# Substitutions in a nanobody against a DUF6630 protein

The starting design was a 126-residue nanobody modelled against an acidic face of a DUF6630 domain-containing protein from Micrococcales. All structures and effects on binding described here were computed, not measured.

Target: MTTSSERTDRTDDWERLCSLLEPDPEVWRSVQRTLDASSLDTDPWAALLDALDESGAIACLDTGDTGDLLVDAVTALPRIARAELATGRDVDLRAVVDVDDLTAAIAAARDVLAAVGLDLLALDEGDGDEECLPLVAVARDDVAEITALVGSLGRRLLPLA

Starting nanobody: EVQLQASGGGLVQAGGSLRLSCAASGRTINTPFMAWFRQAPGKEREFVTAIRLLSGSTSYTDSVKGRFTISRDNAKNTVYLEMNSLKPEDTAVYYCATRRGFFLRYAGLASKYKYWGQGTQVTVSS

Predicted structure:
Amino acid sequence: MTTSSERTDRTDDWERLCSLLEPDPEVWRSVQRTLDASSLDTDPWAALLDALDESGAIACLDTGDTGDLLVDAVTALPRIARAELATGRDVDLRAVVDVDDLTAAIAAARDVLAAVGLDLLALDEGDGDEECLPLVAVARDDVAEITALVGSLGRRLLPLA
Amino acid sequence: EVQLQASGGGLVQAGGSLRLSCAASGRTINTPFMAWFRQAPGKEREFVTAIRLLSGSTSYTDSVKGRFTISRDNAKNTVYLEMNSLKPEDTAVYYCATRRGFFLRYAGLASKYKYWGQGTQVTVSS
Repeated sequence: MTTSSERTDRTDDWERLCSLLEPDPEVWRSVQRTLDASSLDTDPWAALLDALDESGAIACLDTGDTGDLLVDAVTALPRIARAELATGRDVDLRAVVDVDDLTAAIAAARDVLAAVGLDLLALDEGDGDEECLPLVAVARDDVAEITALVGSLGRRLLPLA
Repeated sequence: EVQLQASGGGLVQAGGSLRLSCAASGRTINTPFMAWFRQAPGKEREFVTAIRLLSGSTSYTDSVKGRFTISRDNAKNTVYLEMNSLKPEDTAVYYCATRRGFFLRYAGLASKYKYWGQGTQVTVSS
């Protein structure tokens, strides 16, 4: 009897991944509504990306963006806002603002975020013709679990620096 | 590759209504946003409305809120724009467009849209 246990495990895995990426429970409820509503056989990964973006949890960077745009996008993420509220201090990304190369800017931002227990991961939309690089802020302690879940669900993270 | 066919434009008196359609063909399932833009003579193309095809969530430019409604029929790969209480200021060529990305942050930026329909003329007379 592989189908029932397998379905439960996969649903639990998608829910766990969603909560690790963004703990606001409305994000998972939005994924579930999308998957439940449709005769379209909607891909759970697509539903997750759609829900994360709708909640503001994705910083979407374009080719040619620089550190100032990266900092604007990252500081708007809910996980960053929650970290600042919890400590009473801003996450200081000012040194990143003037970094012109996006790859270098992301590496610099990740160094700053590491000091406060956070990291950035790049999600793979799965099409190869991306218009943007979608970044999500996560707890550093969760990165190994997120990576393992993404892989076991047949998806991948895009490499960063 | 995605091809878009916009239709349903025409001449209508102020206060009237029109319904535009945008039918998509090709690899449409991987383009999770559909949007309408419009361009009046001598003006830049401007955002009107967009819909997330998966969730059905919508956004509207302020000048059309309450008058225009975007909707989808995913089984037909078609979105609709129902335009009510039309004003002469709504006169424009209306373009449907789509992009591969999932991200609403750029829904109003025409430069982010890769695939465009030919457009359909809407003319609102006083």

Numbering runs sequentially along each chain, without an antibody scheme. In the nanobody's CDR2, Arg52 formed salt bridges with target Asp50 and Asp53, while Leu54, Ser55 and Ser57 lay along the same helix. In CDR3, Phe102 rested on target Ala46, Leu49 and Glu125, and Phe103 sat in a patch that included target Ile58, Cys60, Cys132 and Pro134. The binder's Arg99 and Arg100 reached an acidic loop.

## 1. R99K

Binder Arg99 formed a salt bridge with target Glu131. With lysine there, predicted binding improved relative to the start, and this mutant became the current lead. Lys99 kept the bridge, while CDR2 lost some contact with target Asp50, so the contacts did not explain the gain.

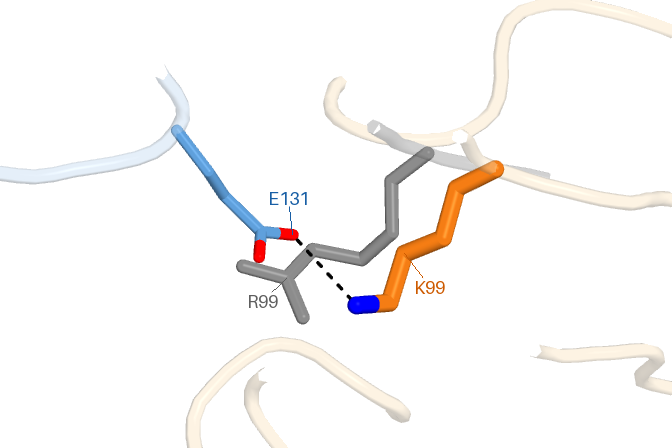
R99K beside target Glu131, with the old side chain gray, the new one orange and the target's residues blue. Dashes in these pictures mark polar contacts in a single prediction; the text follows the consensus of the predictions, so the two can differ.

## 2. N30S, R100K and F102A

Binder Asn30 had no steady contact, Arg100 paired with target Asp129, and Phe102 lay against target Ala46 and Leu49. With these substitutions, the modelled association seemed to deteriorate sharply. The mutant could not be placed reliably. Alanine may have been too small to cover the helix, although that change was not isolated.

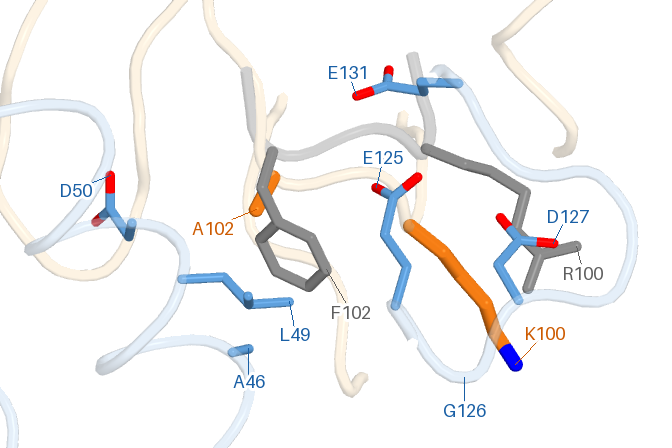
F102A and R100K near target Ala46, Leu49, Glu125 and Asp127.

## 3. S55R and F103Y

Binder Ser55 hydrogen-bonded to target Glu54, and Phe103 occupied the patch around target Ile58 and Cys132. The pair was expected to weaken the complex greatly, and no dependable binding mode emerged. A hydroxyl could be costly in that largely nonpolar site, but the effect of Arg55 could not be separated.

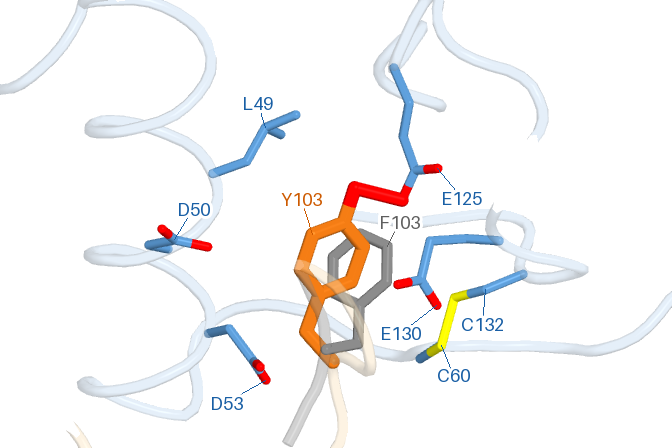
F103Y among target Leu49, Asp53, Cys60, Glu125 and Cys132.

## 4. S55V, R105D and Y106Q

All three binder residues made hydrogen bonds: Ser55 to target Glu54, Arg105 to the backbone of target Cys60, and Tyr106 to target Asp62. In this mutant, the computed interaction was much weakened, and its geometry was uncertain. Losing those side chains and adding a carboxylate near an acidic surface could both have contributed.

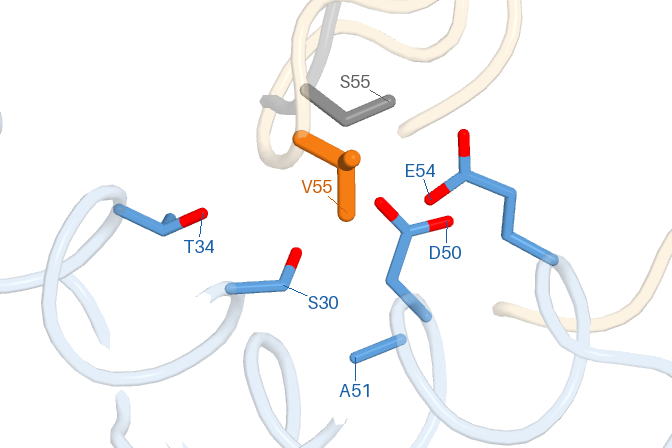
S55V near target Ser30, Thr34, Asp50 and Glu54.

## 5. R52D

Binder Arg52 bridged target Asp50 and Asp53 and hydrogen-bonded to the backbone of the former. Predicted binding fell far below that of the current lead, with no trustworthy placement of the nanobody. The likely cause was charge reversal, which would replace attraction with repulsion at a cluster of carboxylates.

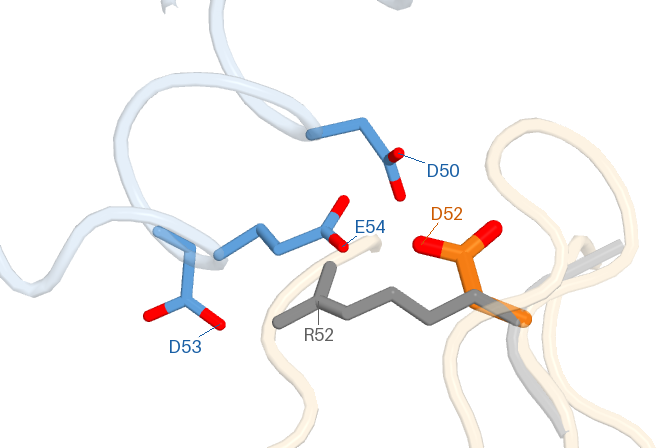
R52D, laid onto the current lead's pose, beside target Asp50, Asp53 and Glu54.

## 6. R100K, F102V and L104E

Binder Arg100 paired with target Asp129, Phe102 covered target Ala46 and Leu49, and the Leu104 backbone bonded to target Asp53. With these substitutions, the modelled association seemed to improve, and all three were carried forward.

Lys100 touched target Asp127, Val102 rested on target Leu49 and Asp50, and Glu104 kept the backbone bond. Position 102 apparently needed no aromatic ring, though the source of the gain was unresolved.

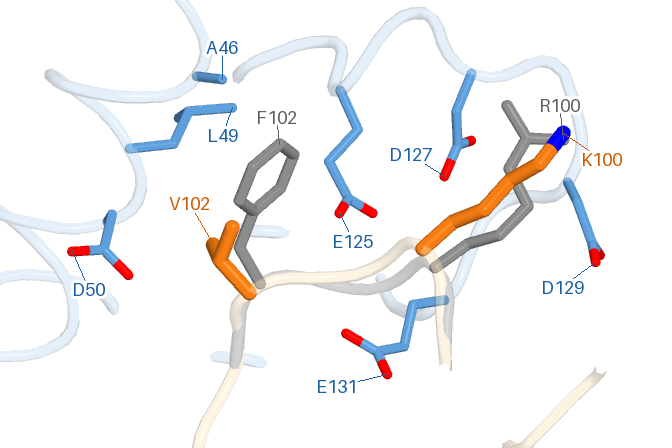
F102V and R100K near target Leu49, Asp50, Asp127 and Asp129.

## 7. P32G, S55R, A110P and K112R

Binder Pro32 and Ala110 had no steady contacts, while Ser55 bonded to target Glu54 and Lys112 to the backbone of target Glu131. The combination was expected to strengthen the complex, and it became the current lead.

Arg55 formed a salt bridge with target Glu54 and also reached target Ser30 and Ala51. Arg112 added a bridge to target Asp62, and Arg52 gained one to target Glu54. Better charge pairing was a plausible reason, although Gly32 and Pro110, still without steady contacts, might have altered loop shape.

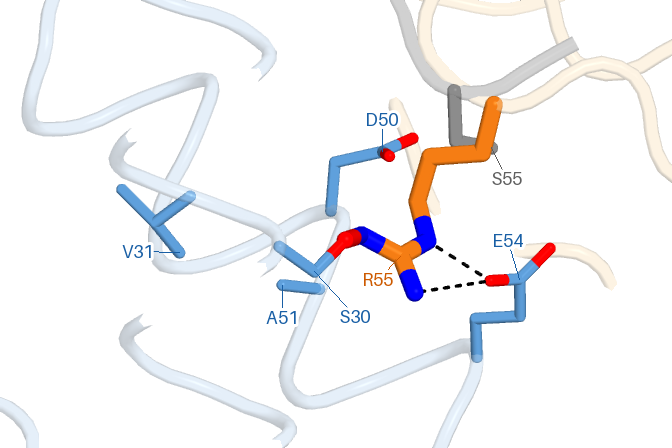
S55R beside target Ser30, Ala51 and Glu54.

## 8. R55Q

Binder Arg55 touched target Ser30 and Ala51 and paired with target Glu54. In the glutamine mutant, the predicted interaction was roughly preserved, and the current lead stayed. Gln55 hydrogen-bonded to target Thr34 and Asp50 and lay against Glu54, suggesting that a neutral polar residue could serve about as well as a charged one.

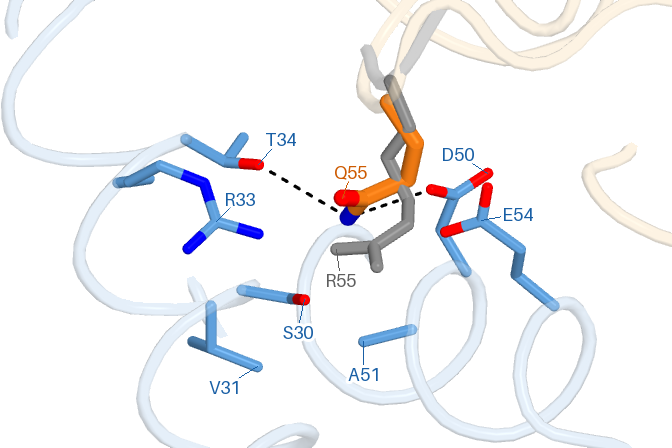
R55Q among target Ser30, Thr34, Asp50 and Glu54.

## 9. N30S, R55S, K99M and V102A

Binder Asn30 now bonded to target Thr42, Arg55 and Lys99 paired with target Glu54 and Glu131 respectively, and Val102 covered target Leu49 and Asp50. Predicted binding weakened greatly relative to the current lead.

Ser30 of the binder only grazed target Thr42, and Met99 had no steady partner. Ser55 still bonded to target Glu54, and Ala102 kept valine's neighbours. The lost charge at 99 and the smaller side chain at 102 were reasonable suspects, neither tested alone.

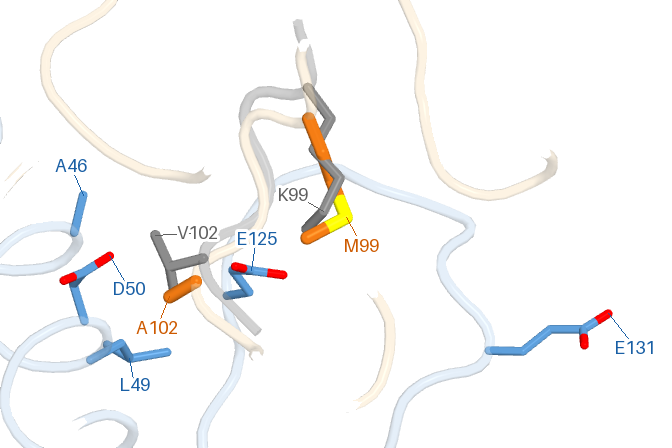
V102A and K99M near target Leu49, Asp50, Glu125 and Glu131.

## 10. L54I, R55L, F103L and E104D

Binder Leu54 touched target Thr34, Ala47 and Asp50, and Arg55 paired with target Glu54. Phe103 filled its patch, and the Glu104 backbone bonded to target Asp53. With these substitutions, the modelled association seemed to deteriorate severely.

Ile54 and Asp104 retained similar contacts, but Leu55 could form no salt bridge, and Leu103 lost both packing and a backbone bond with target Glu131. Binder Arg105 also lost its bridge to target Asp62. Leucine may have filled the patch less well than a flat ring.

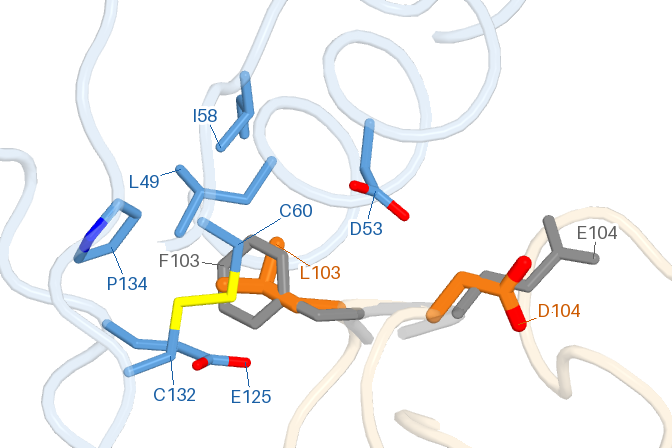
F103L and E104D among target Asp53, Ile58, Cys60, Cys132 and Pro134.

## 11. R52Y, F103Y and R112H

Binder Arg52 engaged target Asp50, Asp53 and Glu54, Phe103 sat in its patch, and Arg112 paired with target Asp62. This set was expected to weaken the complex greatly.

The nanobody shifted, leaving Tyr52 just brushing target Cys60 and His112 against target Glu54. Tyr103 bonded to target Glu125 but left Ile58, Cys60 and Pro134. Probably two anchors had been disturbed at once, consistent with the earlier mutants at 52 and 103.

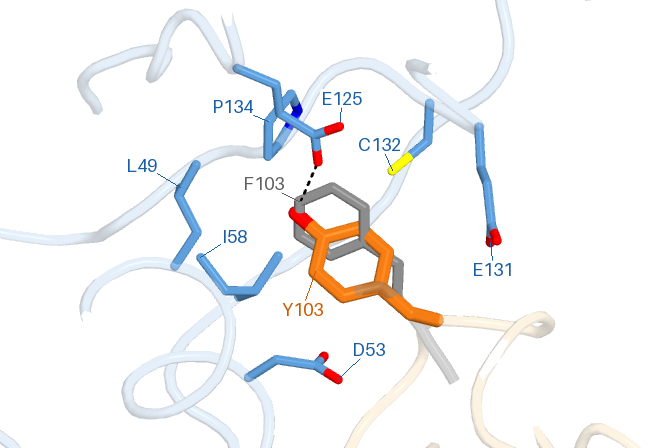
F103Y near target Asp53, Ile58, Glu125, Glu131 and Cys132.

## 12. L54F, S57N and R105Q

Binder Leu54 lay on target Thr34, Ala47 and Asp50, Ser57 bonded to target Glu54, and Arg105 bridged target Asp62 and Asp65. In this mutant, the computed interaction was much weakened.

Phe54 touched more of the target and Asn57 kept its hydrogen bond, but Gln105 made only marginal contact with target Cys60. The broader packing apparently could not offset the lost salt bridges, or the ring itself fitted poorly.

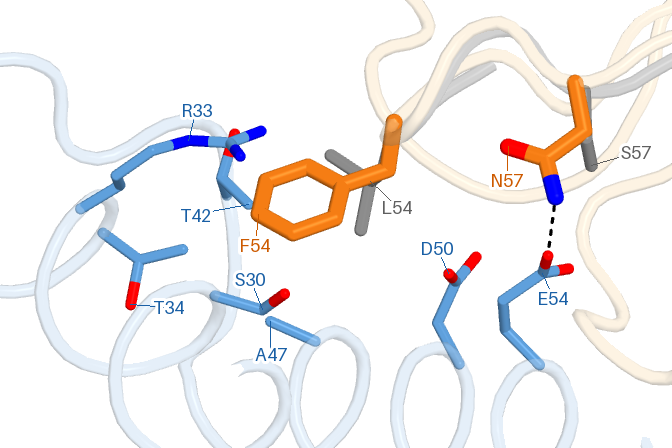
L54F and S57N near target Arg33, Thr34, Ala47, Asp50 and Glu54.

## 13. R55S and K100E

Binder Arg55 formed a salt bridge with target Glu54, and Lys100 another with target Asp127. Predicted binding improved relative to the current lead, and both substitutions were kept.

Ser55 hydrogen-bonded to target Glu54, Glu100 had no steady contact, and Arg112 lost its bond to the backbone of target Glu131. The contacts did not account for the gain, but suggested that both salt bridges were dispensable.

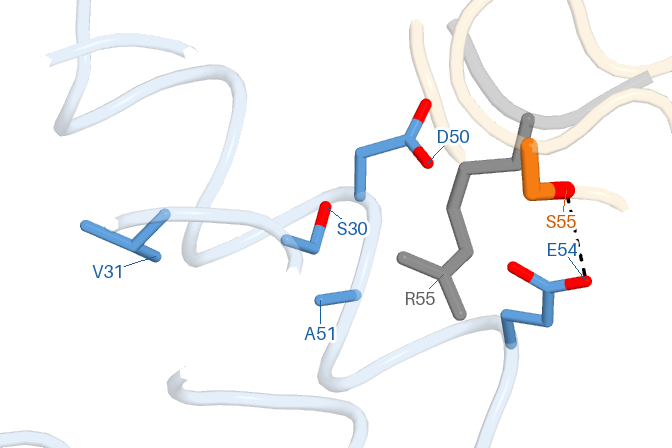
R55S beside target Ser30, Ala51 and Glu54.

## 14. L54T and V102F

Binder Leu54 rested on target Ala47 and Asp50, and Val102 on target Leu49 and Asp50. With this pair, the modelled association seemed to deteriorate. Thr54 gained a hydrogen bond to target Asp50 but left Ala47, while Phe102 added contact with target Ala46. Either reduced nonpolar packing at 54 or extra bulk at 102 could have been responsible.

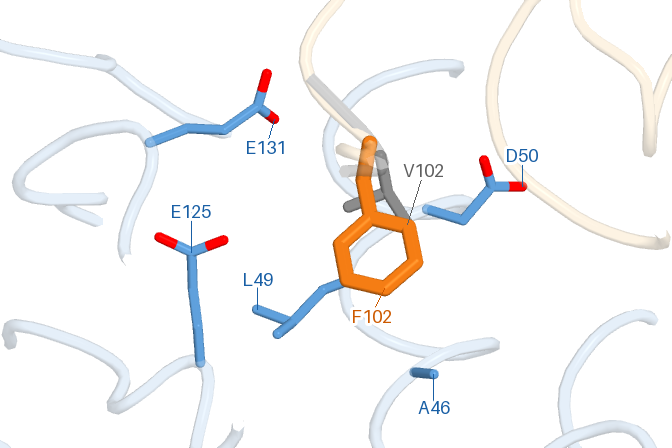
V102F against target Ala46, Leu49 and Asp50.

## 15. L54T, V102F and R112K

The same two substitutions along the helix were joined by one at binder Arg112, which now paired with target Glu131. The three were expected to weaken the complex. Thr54 again missed target Ala47, Phe102 extended to target Ala46 and Glu125, and Lys112 scarcely reached target Glu131. The shared pair may have been enough to explain the decline.

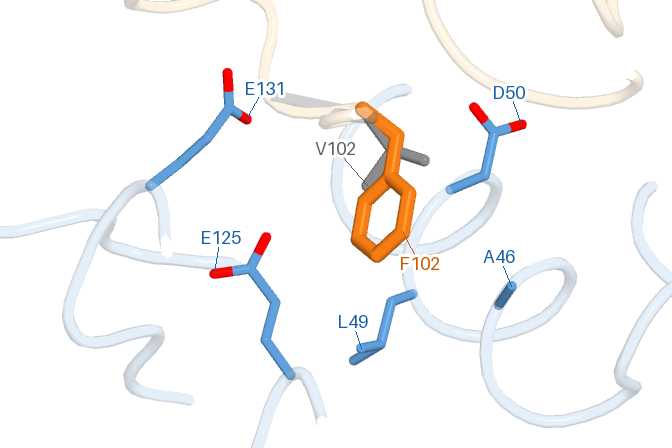
V102F near target Ala46, Leu49, Glu125 and Glu131.

## 16. R105W

Binder Arg105 bonded to the backbone of target Cys60 and bridged target Asp62 and Asp65. In the tryptophan mutant, the predicted interaction was weakened, and the current lead stayed. Trp105 found no steady contact, suggesting that this site favored a positively charged hydrogen-bond donor over aromatic bulk.

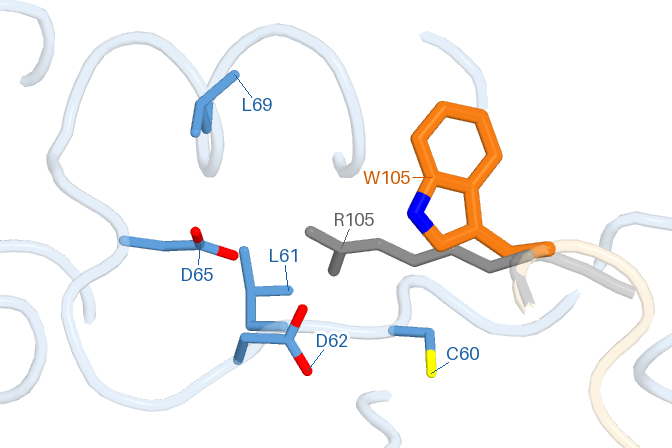
R105W near target Cys60, Asp62, Asp65 and Leu69.

## The final design and what the target favors

The best design was mutant 13, predicted to bind far better than the start, with a confidently modelled interface. Relative to the start, it carried P32G, R99K, R100E, F102V, L104E, A110P and K112R.

Final nanobody: EVQLQASGGGLVQAGGSLRLSCAASGRTINTGFMAWFRQAPGKEREFVTAIRLLSGSTSYTDSVKGRFTISRDNAKNTVYLEMNSLKPEDTAVYYCATKEGVFERYAGLPSRYKYWGQGTQVTVSS

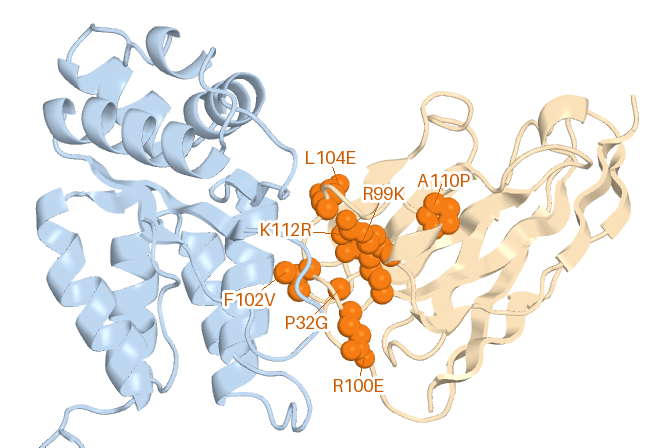
The whole final complex, with the target pale blue, the binder pale orange and the side chains that differ from the start as orange spheres.

The predictions favored positive charge at particular binder positions. Single substitutions supported Arg52 against target Asp50, Asp53 and Glu54, Arg105 against target Asp62 and Asp65, and lysine over arginine at 99, facing target Glu131. Arg112 shared that last partner, though it was only varied in combination. Positive charge was unnecessary at 100, and also at 55, where serine or glutamine could hydrogen-bond to the target.

Between the charged sites, the favored designs placed binder Phe103 in the patch of target Ile58, Cys60, Cys132 and Pro134, with binder Tyr106 alongside and the moderately sized nonpolar Leu54 and Val102 on the helix. These preferences rested on combined substitutions and were less certain. The predictions argued most directly against aspartate at 52 and tryptophan at 105, and more tentatively against tyrosine or leucine at 103, alanine at 102 and loss of the charge at 99.